A binder for this site has to satisfy several kinds of chemistry at once. The target is a class I SAM-dependent methyltransferase from Streptomyces, an enzyme of the family that transfers methyl groups from S-adenosylmethionine; the chain shown may be one domain of it.

Target sequence: MADWDRAYAEGEGTGLRMVSNAELVGFRRLVRPVRGQVAVDAGCGLGIFSRQLWQLGYDVTGLDWSHQALVRARTATGERRLRYLEHDLEAGSPPGLEPSSVDLVVCRHSLAYLIDRAAFIDRVRGWLRPGGAMYVLTSVREKVPELWWPAGLTRAEIDGLGQGWDSVARCEPSRVGRTAGVVLRKDGAPAP

The binder is a 64-residue minibinder built from three helices.

Starting design: MDLTYDEALDLFIKIIEKLNKNSDEDDEELDEEILEKFYEYIVRNNNFSRRERRVLLRYFFQFF

Folding the sequences together gives this model.
């Protein structure tokens, strides 16, 4: 406790450090955000990336299991087109999310912790509109200390994310390859 | 003392806010010692449910 006595009195400021410029450059290049599009931040936590998506012009829903984290995420912002919903990603699709209604799903440091990653990714594919994308940011397990392995996907797992998707694009926002960004894209559906 | 999940989340937010306001760093020159101690506390503390621990660890990495 004494070692952590550096906290400020104000109690605001979640999201002060949004995302690195390197990540944003890669994200913008691969995702190509369009103002007014619909985004879901899956496993949003305290809303750091949800706020970034909102600043880029998205209509954003942040999903997280933790009620307590979302209380704090909401305190950091009261903006239009940015909302937070308590939802367990392992428990199916969130109530009220229409199939083929989302332009972008973000899994920023949230995918490695899922028990049934494949089932979740299948659900995400159902949420996405034709031409929609899934953005994954993850630590690369082989490039981080063992203490940090629970947060990362192996290189093989990362390379396999594109299976079943129409295109895969990659970036490495970290100088030493500790972090991998992957954009999985769904082509437009043929007319019925 | 043993923190509840809610208290640990508040402490984490305060640590992040303090580190963000130290404007001497351009790269990863953060006070990693404090963050490492917080991480070890989360991993070793028996006061959290398995899910609470997993969530706190995830949020730790989402900051970076």
């Amino acid at each position: 406790m004494a070692d952590w006595d550096r906290a400020y009195a104000e109690g605001e400021g979640t999201g002060l450090r949004m995302v690195s410029n390197a990540e944003l450059v890669g994200f913008r290049r691969l995702v190509r955000p369009v103002r007014g599009q619909v985004a879901v931040d899956a496993g949003c936590g305290l809303g750091i990336f949800s706020r970034q998506l909102w600043q880029l012009g998205y209509d954003v829903t942040g999903l997280d299991w933790s009620h307590q984290a979302l209380v704090r995420a909401r305190t950091a912002t009261g903006e239009r087109r940015l909302r937070y919903l308590e939802h367990d990603l392992e428990a199916g699709s969130p109530p009220g999310l229409e199939p083929s209604s989302v332009d972008l799903v973000v899994c920023r440091h949230s995918l490695a912790y899922l028990i049934d990653r494949a089932a979740f990714i299948d659900r995400v594919r159902g949420w996405l509109r034709p031409g929609g994308a899934m953005y994954v940011l993850t630590s690369v397990r082989e490039k981080v200390p063992e203490l940090w392995w629970p947060a990362g996907l192996t290189r093989a797992e990362i390379d396999g994310l594109g299976q079943g998707w129409d295109s895969v694009a990659r970036c490495e926002p970290s100088r030493v390859g500790r972090t991998a960004g992957v954009v999985l894209r769904k082509d437009g559906a043929p007319a019925p | 003392m043993d923190l509840t999940y809610d208290e640990a989340l508040d402490l984490f937010i305060k640590i992040i806010e303090k580190l963000n306001k130290n404007s001497d760093e351009d790269d990863e020159e953060l006070d990693e010692e404090i963050l490492e101690k917080f991480y070890e506390y989360i991993v070793r503390n028996n006061n959290f449910s398995r899910r609470e621990r997993r969530v706190l660890l995830r949020y730790f990495f989402q900051f970076f």

On the target, acidic Asp64 lies in the same site as basic Arg17, Arg72 and Arg178. Among these charges are broad aromatic surfaces (Trp65, Tyr113, Trp148), greasy patches (Leu46, Ile48) and a glycine-containing loop, Gly43 to Gly45, whose exposed backbone offers hydrogen bonds. A binder must therefore place charge, polarity and bulk each in its proper spot. Every effect reported here rests on how a structure prediction model scores the interface; structures and outcomes alike are computed, not measured. The starting design, which is the first baseline, has no confidently modelled pose.

## Candidate 1: Arg51Lys

Shown here is the binder carrying Arg51Lys, which is predicted to underperform the baseline in binding the target. Position 51 is on the binder's helix 3. The substitution keeps the positive charge but trades arginine's broad, flat guanidinium group for lysine's slim amine. Neither version has a trustworthy pose, so contacts cannot explain the drop. The baseline keeps Arg51.

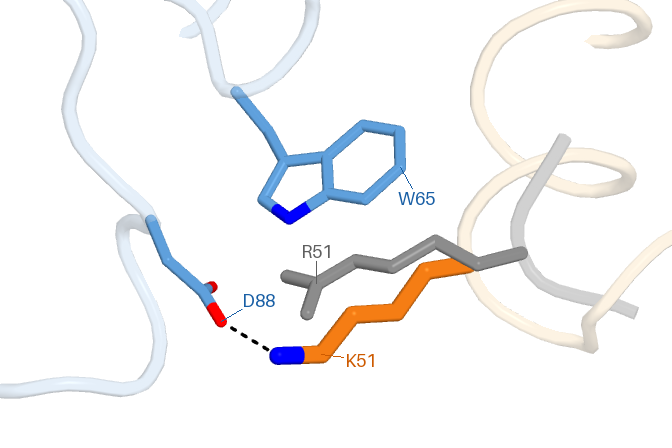
Arg51Lys on the binder, with the old side chain in gray, the new one in orange, and target residues Trp65 and Asp88 in blue. Only one of the repeated predictions is pictured each time, with dashes for its possible hydrogen bonds; a bond that most other predictions lack is treated as absent in the text.

## Candidate 2: Arg51Tyr

If you make Arg51Tyr in this binder, predicted binding to the target goes down. The same helix 3 position now loses its charge altogether and gains an aromatic ring. Again no pose is reliable before or after, so the cause stays open. The baseline remains the starting design.

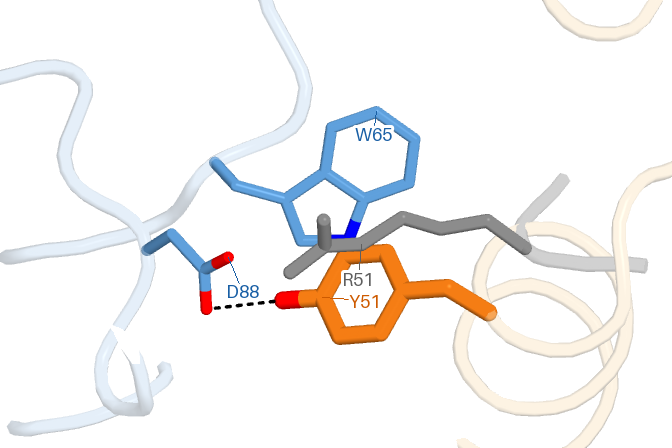
Arg51Tyr on the binder, shown with target residues Trp65 and Asp88.

## Candidate 3: Asp6Ser and Glu36Ser

Once Asp6Ser and Glu36Ser are in the sequence, affinity is predicted to be higher. Both replace an acid with a small, neutral, polar side chain, one on helix 1 and one on helix 2. In the new model, binder Ser6 lightly touches the target's Gln68 and Arg72, while binder Ser36 makes no steady contact. With no reliable earlier pose to compare, and two changes made together, the gain cannot be assigned to either. Both serines are carried into the new baseline.

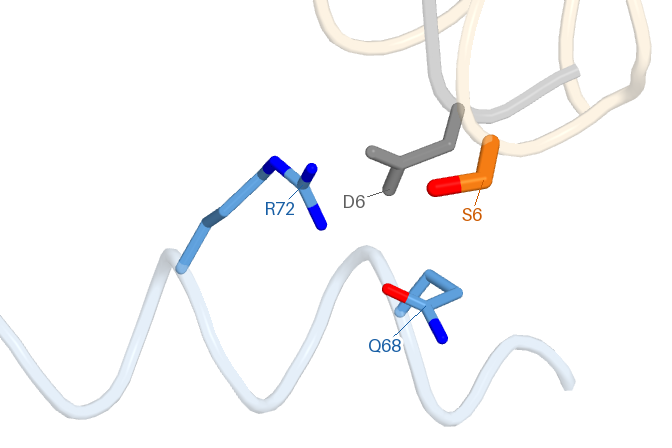
Asp6Ser on the binder, shown with target residues Gln68 and Arg72.

## Candidate 4: Val55Glu

Quick pass on Val55Glu: it seems to help predicted binding. On helix 3, binder Val55 packs against the target's Trp65. Glu55 keeps that packing but brings its negative charge close to the target's Asp64, which should if anything cost something. The listed contacts therefore do not account for the improvement. Glu55 joins the baseline.

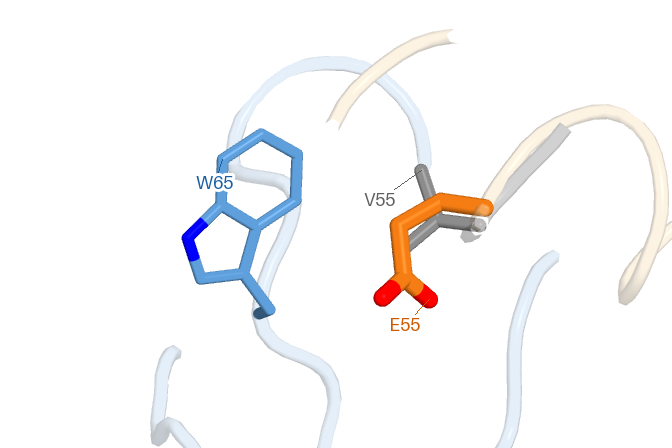
Val55Glu on the binder, shown with target residue Trp65.

## Candidate 5: Arg58Trp

Shown here is the binder carrying Arg58Trp, which is predicted to underperform the baseline by a wide margin. In the baseline, helix 3 residue Arg58 forms a salt bridge with the target's Asp64, its side chain hydrogen-bonds to the backbone of Gly43, and it packs on Gly43, Ser110 and Tyr113. With Trp58 the model finds no confident pose. A likely reason is that tryptophan, though large, has no positive charge to answer Asp64. The baseline keeps Arg58.

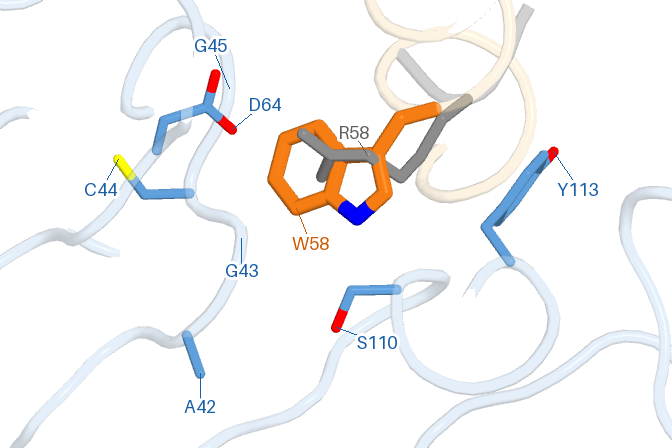
Arg58Trp on the binder, laid onto the earlier design's pose, with target residues Ala42, Gly43, Cys44, Gly45, Asp64, Ser110 and Tyr113.

## Candidate 6: Leu35Ala and Phe64Leu

If you make Leu35Ala and Phe64Leu in this binder, predicted binding to the target stays about where it was. Binder residue 35, on helix 2, packs on the target's Trp148 as either leucine or alanine. At the binder's C-terminal end, Phe64 only grazes the target's His109, Trp148 and Thr179, whereas Leu64 packs on Trp148. Perhaps Trp148 accepts nonpolar side chains of various sizes here. Neither substitution is carried forward.

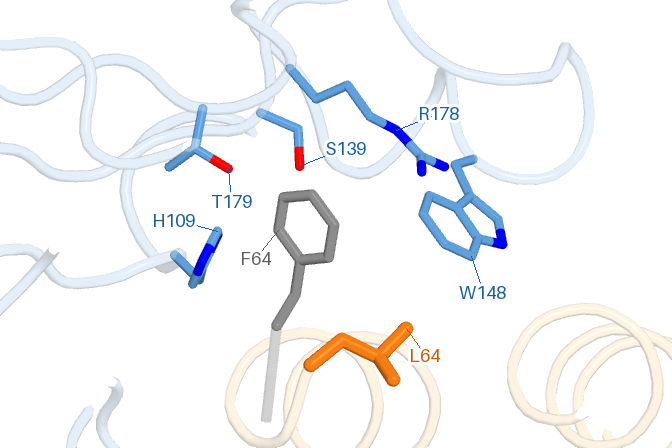
Phe64Leu on the binder, shown with target residues His109, Ser139, Trp148, Arg178 and Thr179.

## Candidate 7: Asp10Pro, Ile15Met and Glu32Asp

Once Asp10Pro, Ile15Met and Glu32Asp are in the sequence, affinity is predicted to be lower. On helix 1, binder Asp10 gives up its salt bridge with the target's Arg72 when it becomes proline; residue 15 has no steady contact either way. On helix 2, Asp32 retains Glu32's salt bridge with the target's Arg178 and its packing on Trp148, but not its contact with Pro145. The pose also shifts: binder Glu17 picks up a salt bridge with Arg72, while Ser6 loses its hydrogen bonds there. Losing the acid at position 10 may contribute, but the three changes cannot be separated. The baseline is unchanged.

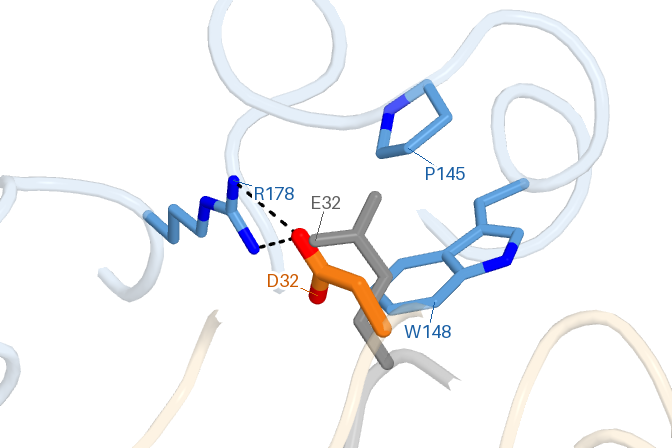
Glu32Asp on the binder, shown with target residues Pro145, Trp148 and Arg178.

## Candidate 8: Glu32Leu, Leu57Met and Phe63Met

Quick pass on Glu32Leu, Leu57Met and Phe63Met: together they seem to help predicted binding. Binder Leu32 loses the salt bridge with the target's Arg178 but still packs on it, and on Pro145 and Trp148. On helix 3, Leu57 only brushes Tyr113, while Met57 packs on Tyr113, Trp148, Pro150 and Ala151. Residue 63 moves from the target's Met18 to Leu46 and Ile48. The pose shifts, and binder Ser36 and Tyr39 now reach Trp148. Long, flexible methionines may suit these nonpolar surfaces, though no single change can be credited. All three enter the baseline.

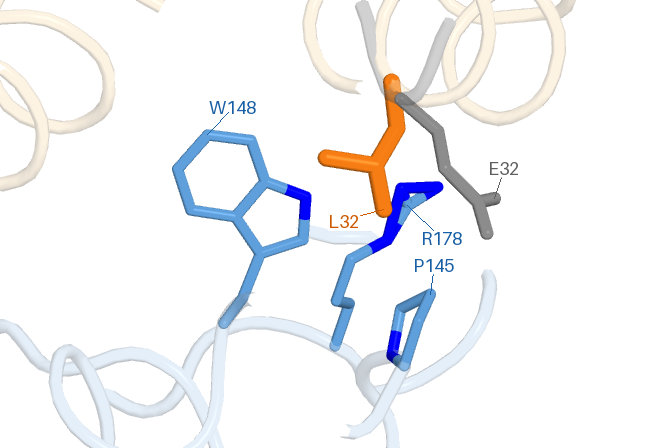
Glu32Leu on the binder, shown with target residues Pro145, Trp148 and Arg178.

## Candidate 9: Phe61Met

Shown here is the binder carrying Phe61Met, which is predicted to roughly match the baseline in binding the target. On helix 3, the backbone of residue 61 hydrogen-bonds to the target's His109 with either side chain. Phe61 packs on His109, Trp148 and Ala151; Met61 keeps the last two. That shared nonpolar packing may be why little changes. Phe61 stays in the baseline.

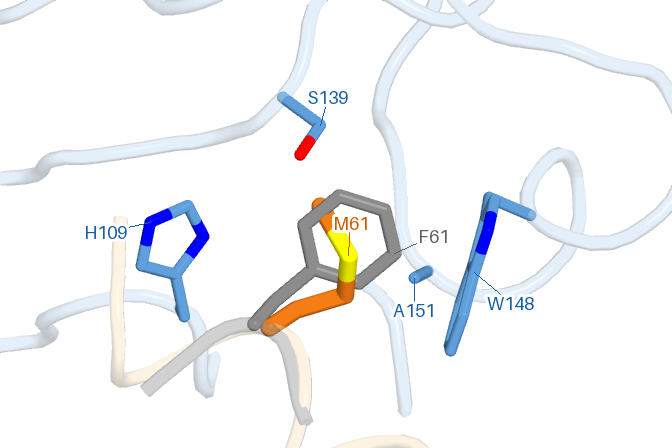
Phe61Met on the binder, shown with target residues His109, Ser139, Trp148 and Ala151.

## Candidate 10: Leu35Ala, Tyr41Lys and Tyr59Ile

If you make Leu35Ala, Tyr41Lys and Tyr59Ile in this binder, predicted binding to the target goes up. On helix 2, Leu35 barely meets the target's Trp148 and Ala35 does not; residue 41 has no steady contact in either form. On helix 3, Tyr59 packs on the target's Gly45 and Ala69 and hydrogen-bonds to Ser66. Ile59 packs on Leu46 instead, a plausible match of nonpolar surfaces, and binder Tyr5 takes up a hydrogen bond to Ser66. The three changes arrive together, so the credit is shared. All are carried forward.

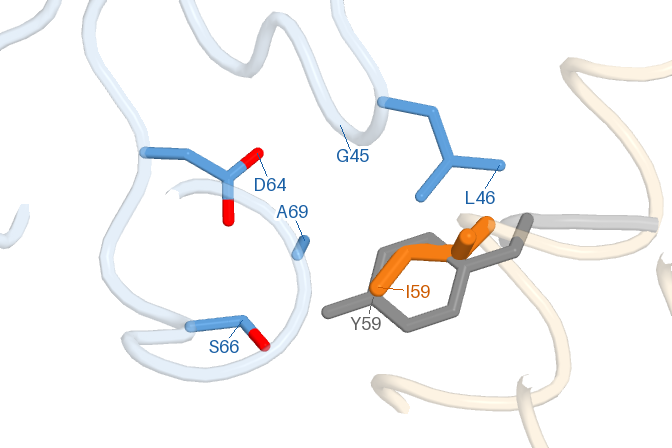
Tyr59Ile on the binder, shown with target residues Gly45, Leu46, Asp64, Ser66 and Ala69.

## Candidate 11: Ile16Arg and Phe61Ile

Once Ile16Arg and Phe61Ile are in the sequence, affinity is predicted to be higher. On helix 1, Ile16 has no steady contact; Arg16 packs on the target's Leu16, although its charge sits near the like charge of the target's Arg17. On helix 3, Ile61 keeps Phe61's packing on His109 and Trp148 but leaves Ser139. Elsewhere, binder Asp31 gains a salt bridge with Arg17, while Glu28 loses one with Arg178. These mixed exchanges do not reveal which substitution helps. Both join the baseline.

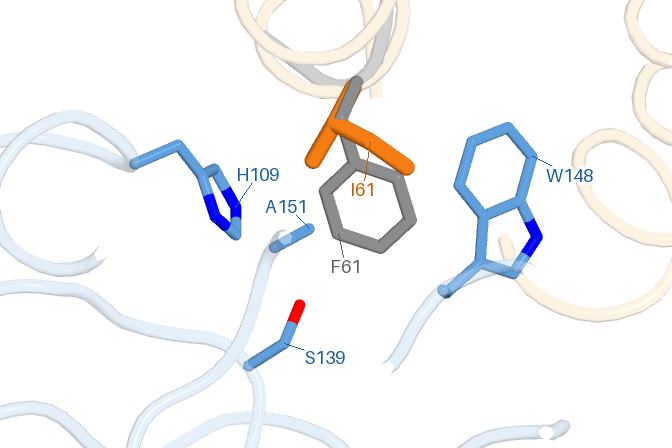
Phe61Ile on the binder, shown with target residues His109, Ser139, Trp148 and Ala151.

## Candidate 12: Asp10Arg, Glu55Arg and Arg58Glu

Quick pass on Asp10Arg, Glu55Arg and Arg58Glu: together they seem to hurt predicted binding badly. In the baseline, binder Asp10 forms a salt bridge with the target's Arg72, Arg58 forms one with Asp64, and Glu55 hydrogen-bonds to and packs on Trp65. After the three charge reversals no confident pose remains. Attraction would become repulsion at positions 10 and 58, a likely source of trouble, though the individual costs are unknown. The baseline keeps all three original residues.

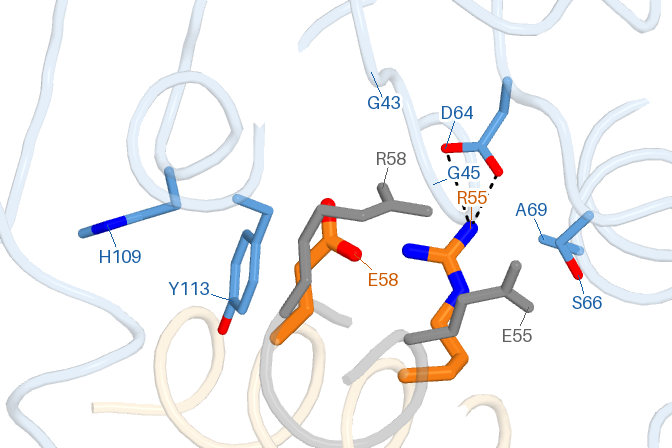
Arg58Glu and Glu55Arg on the binder, shown with target residues Gly43, Gly45, Asp64, Ser66, Ala69, His109 and Tyr113.

## Candidate 13: Gln62Glu

Shown here is the binder carrying Gln62Glu, which is predicted to underperform the baseline by a wide margin. On helix 3, the side chain of Gln62 hydrogen-bonds to the backbone of the target's Gly43 and Arg108, and its own backbone also bonds to Arg108. Glu62 keeps only the backbone bond and packs on Ile48. The neutral amide probably suits this spot in a way the charged carboxylate does not. Gln62 stays.

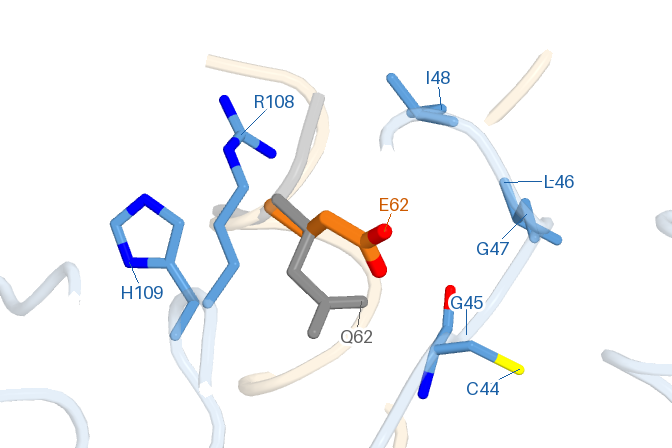
Gln62Glu on the binder, shown with target residues Cys44, Gly45, Leu46, Gly47, Ile48, Arg108 and His109.

## Candidate 14: Glu25Asp and Tyr39Trp

If you make Glu25Asp and Tyr39Trp in this binder, predicted binding to the target stays roughly put. In a binder loop, Glu25 lightly touches the target's Arg17 and Asn21; Asp25 lightly touches Arg175 instead. On helix 2, Tyr39 and Trp39 both pack on Leu147 and Trp148, so one aromatic ring system seems to stand in for the other. Neither change is carried forward.

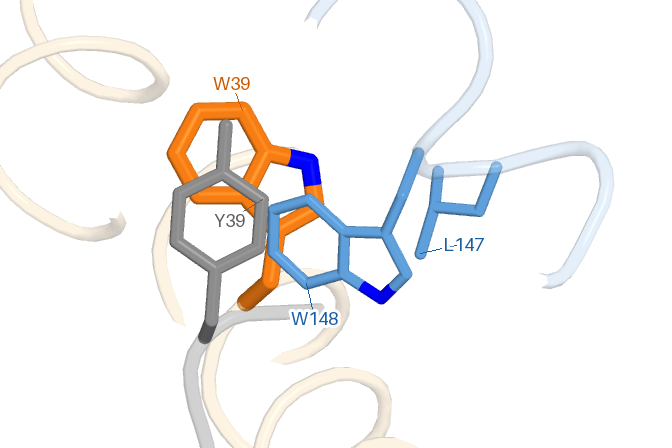
Tyr39Trp on the binder, shown with target residues Leu147 and Trp148.

## Candidate 15: Arg54Phe and Arg58Ile

Once Arg54Phe and Arg58Ile are in the sequence, affinity is predicted to be lower. On helix 3, Phe54 keeps Arg54's packing on the target's Tyr113 and adds Trp65. Ile58 packs on Tyr113 and Pro150 but loses the salt bridge with Asp64. The pose shifts as well. The missing charge pair is a reasonable suspect, though the two substitutions are not separated. Both arginines stay in the baseline.

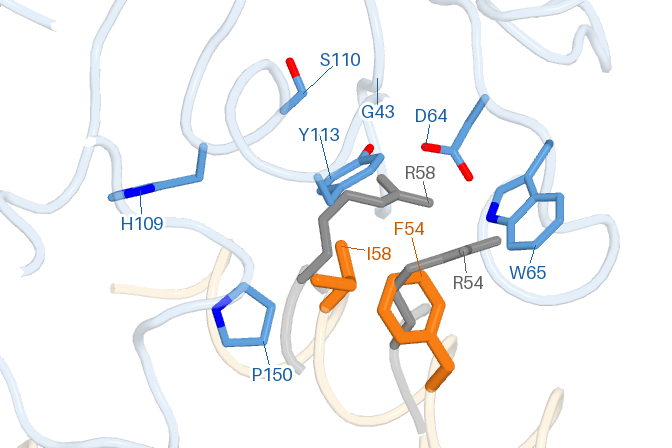
Arg58Ile and Arg54Phe on the binder, shown with target residues Gly43, Asp64, Trp65, His109, Ser110, Tyr113 and Pro150.

## Candidate 16: Leu9Ile

Quick pass on Leu9Ile: it seems close to neutral for predicted binding. On helix 1, both side chains pack on the target's Gln68 and Arg72. They are isomers of equal size and similar greasiness, which fits the small effect. The baseline keeps Leu9.

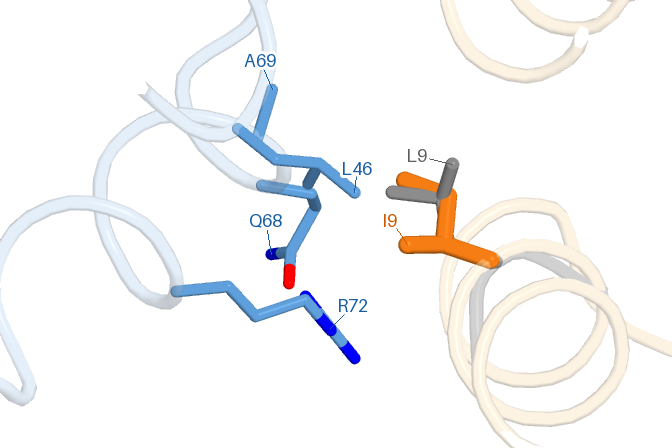
Leu9Ile on the binder, shown with target residues Leu46, Gln68, Ala69 and Arg72.

## The best design and what the site wants

The best design overall is the one from candidate 11, predicted to bind far better than the starting design and modelled with a confident interface.

Final design: MDLTYSEALDLFIKIREKLNKNSDEDDEELDLEIASKFYEKIVRNNNFSRRERRELMRIFIQMF

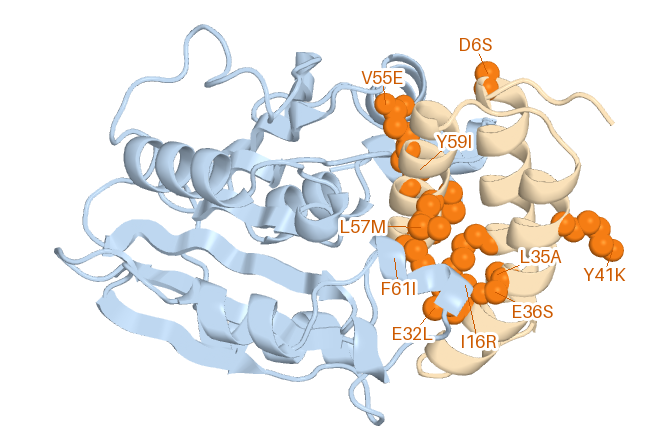
The whole final complex, with the target in pale blue, the binder in pale orange, and the side chains that differ from the start as orange spheres.

The predictions favor a binder whose helix 3 carries much of the interface. Position 58 wants arginine, facing the target's Asp64: tryptophan, glutamate and isoleucine all accompany losses there, although only tryptophan is tested alone. Position 62 wants glutamine's neutral amide, which reaches the backbone of Gly43 and Arg108; glutamate alone is predicted to be very costly. Glutamate at position 55 is favored over valine, and in the final model it hydrogen-bonds to Trp65.

On helix 1, an acid at position 10 suits Arg72, though both replacements are tested only in groups. Position 9 accepts leucine or isoleucine.

Around the target's Trp148, the need is for nonpolar or aromatic surface rather than one exact shape. Position 39 appears to accept tyrosine or tryptophan, and position 61 phenylalanine or methionine, with isoleucine part of a favorable pair. Methionine at 57 and 63 and isoleucine at 59 also come with gains, but only in company.

What to avoid is clearest for charge: an acid facing Asp64, a base facing Arg72, or a carboxylate where Gln62 meets the loop backbone. Position 51 also favors arginine over lysine or tyrosine, but those comparisons come from the starting design, where no reliable pose explains them.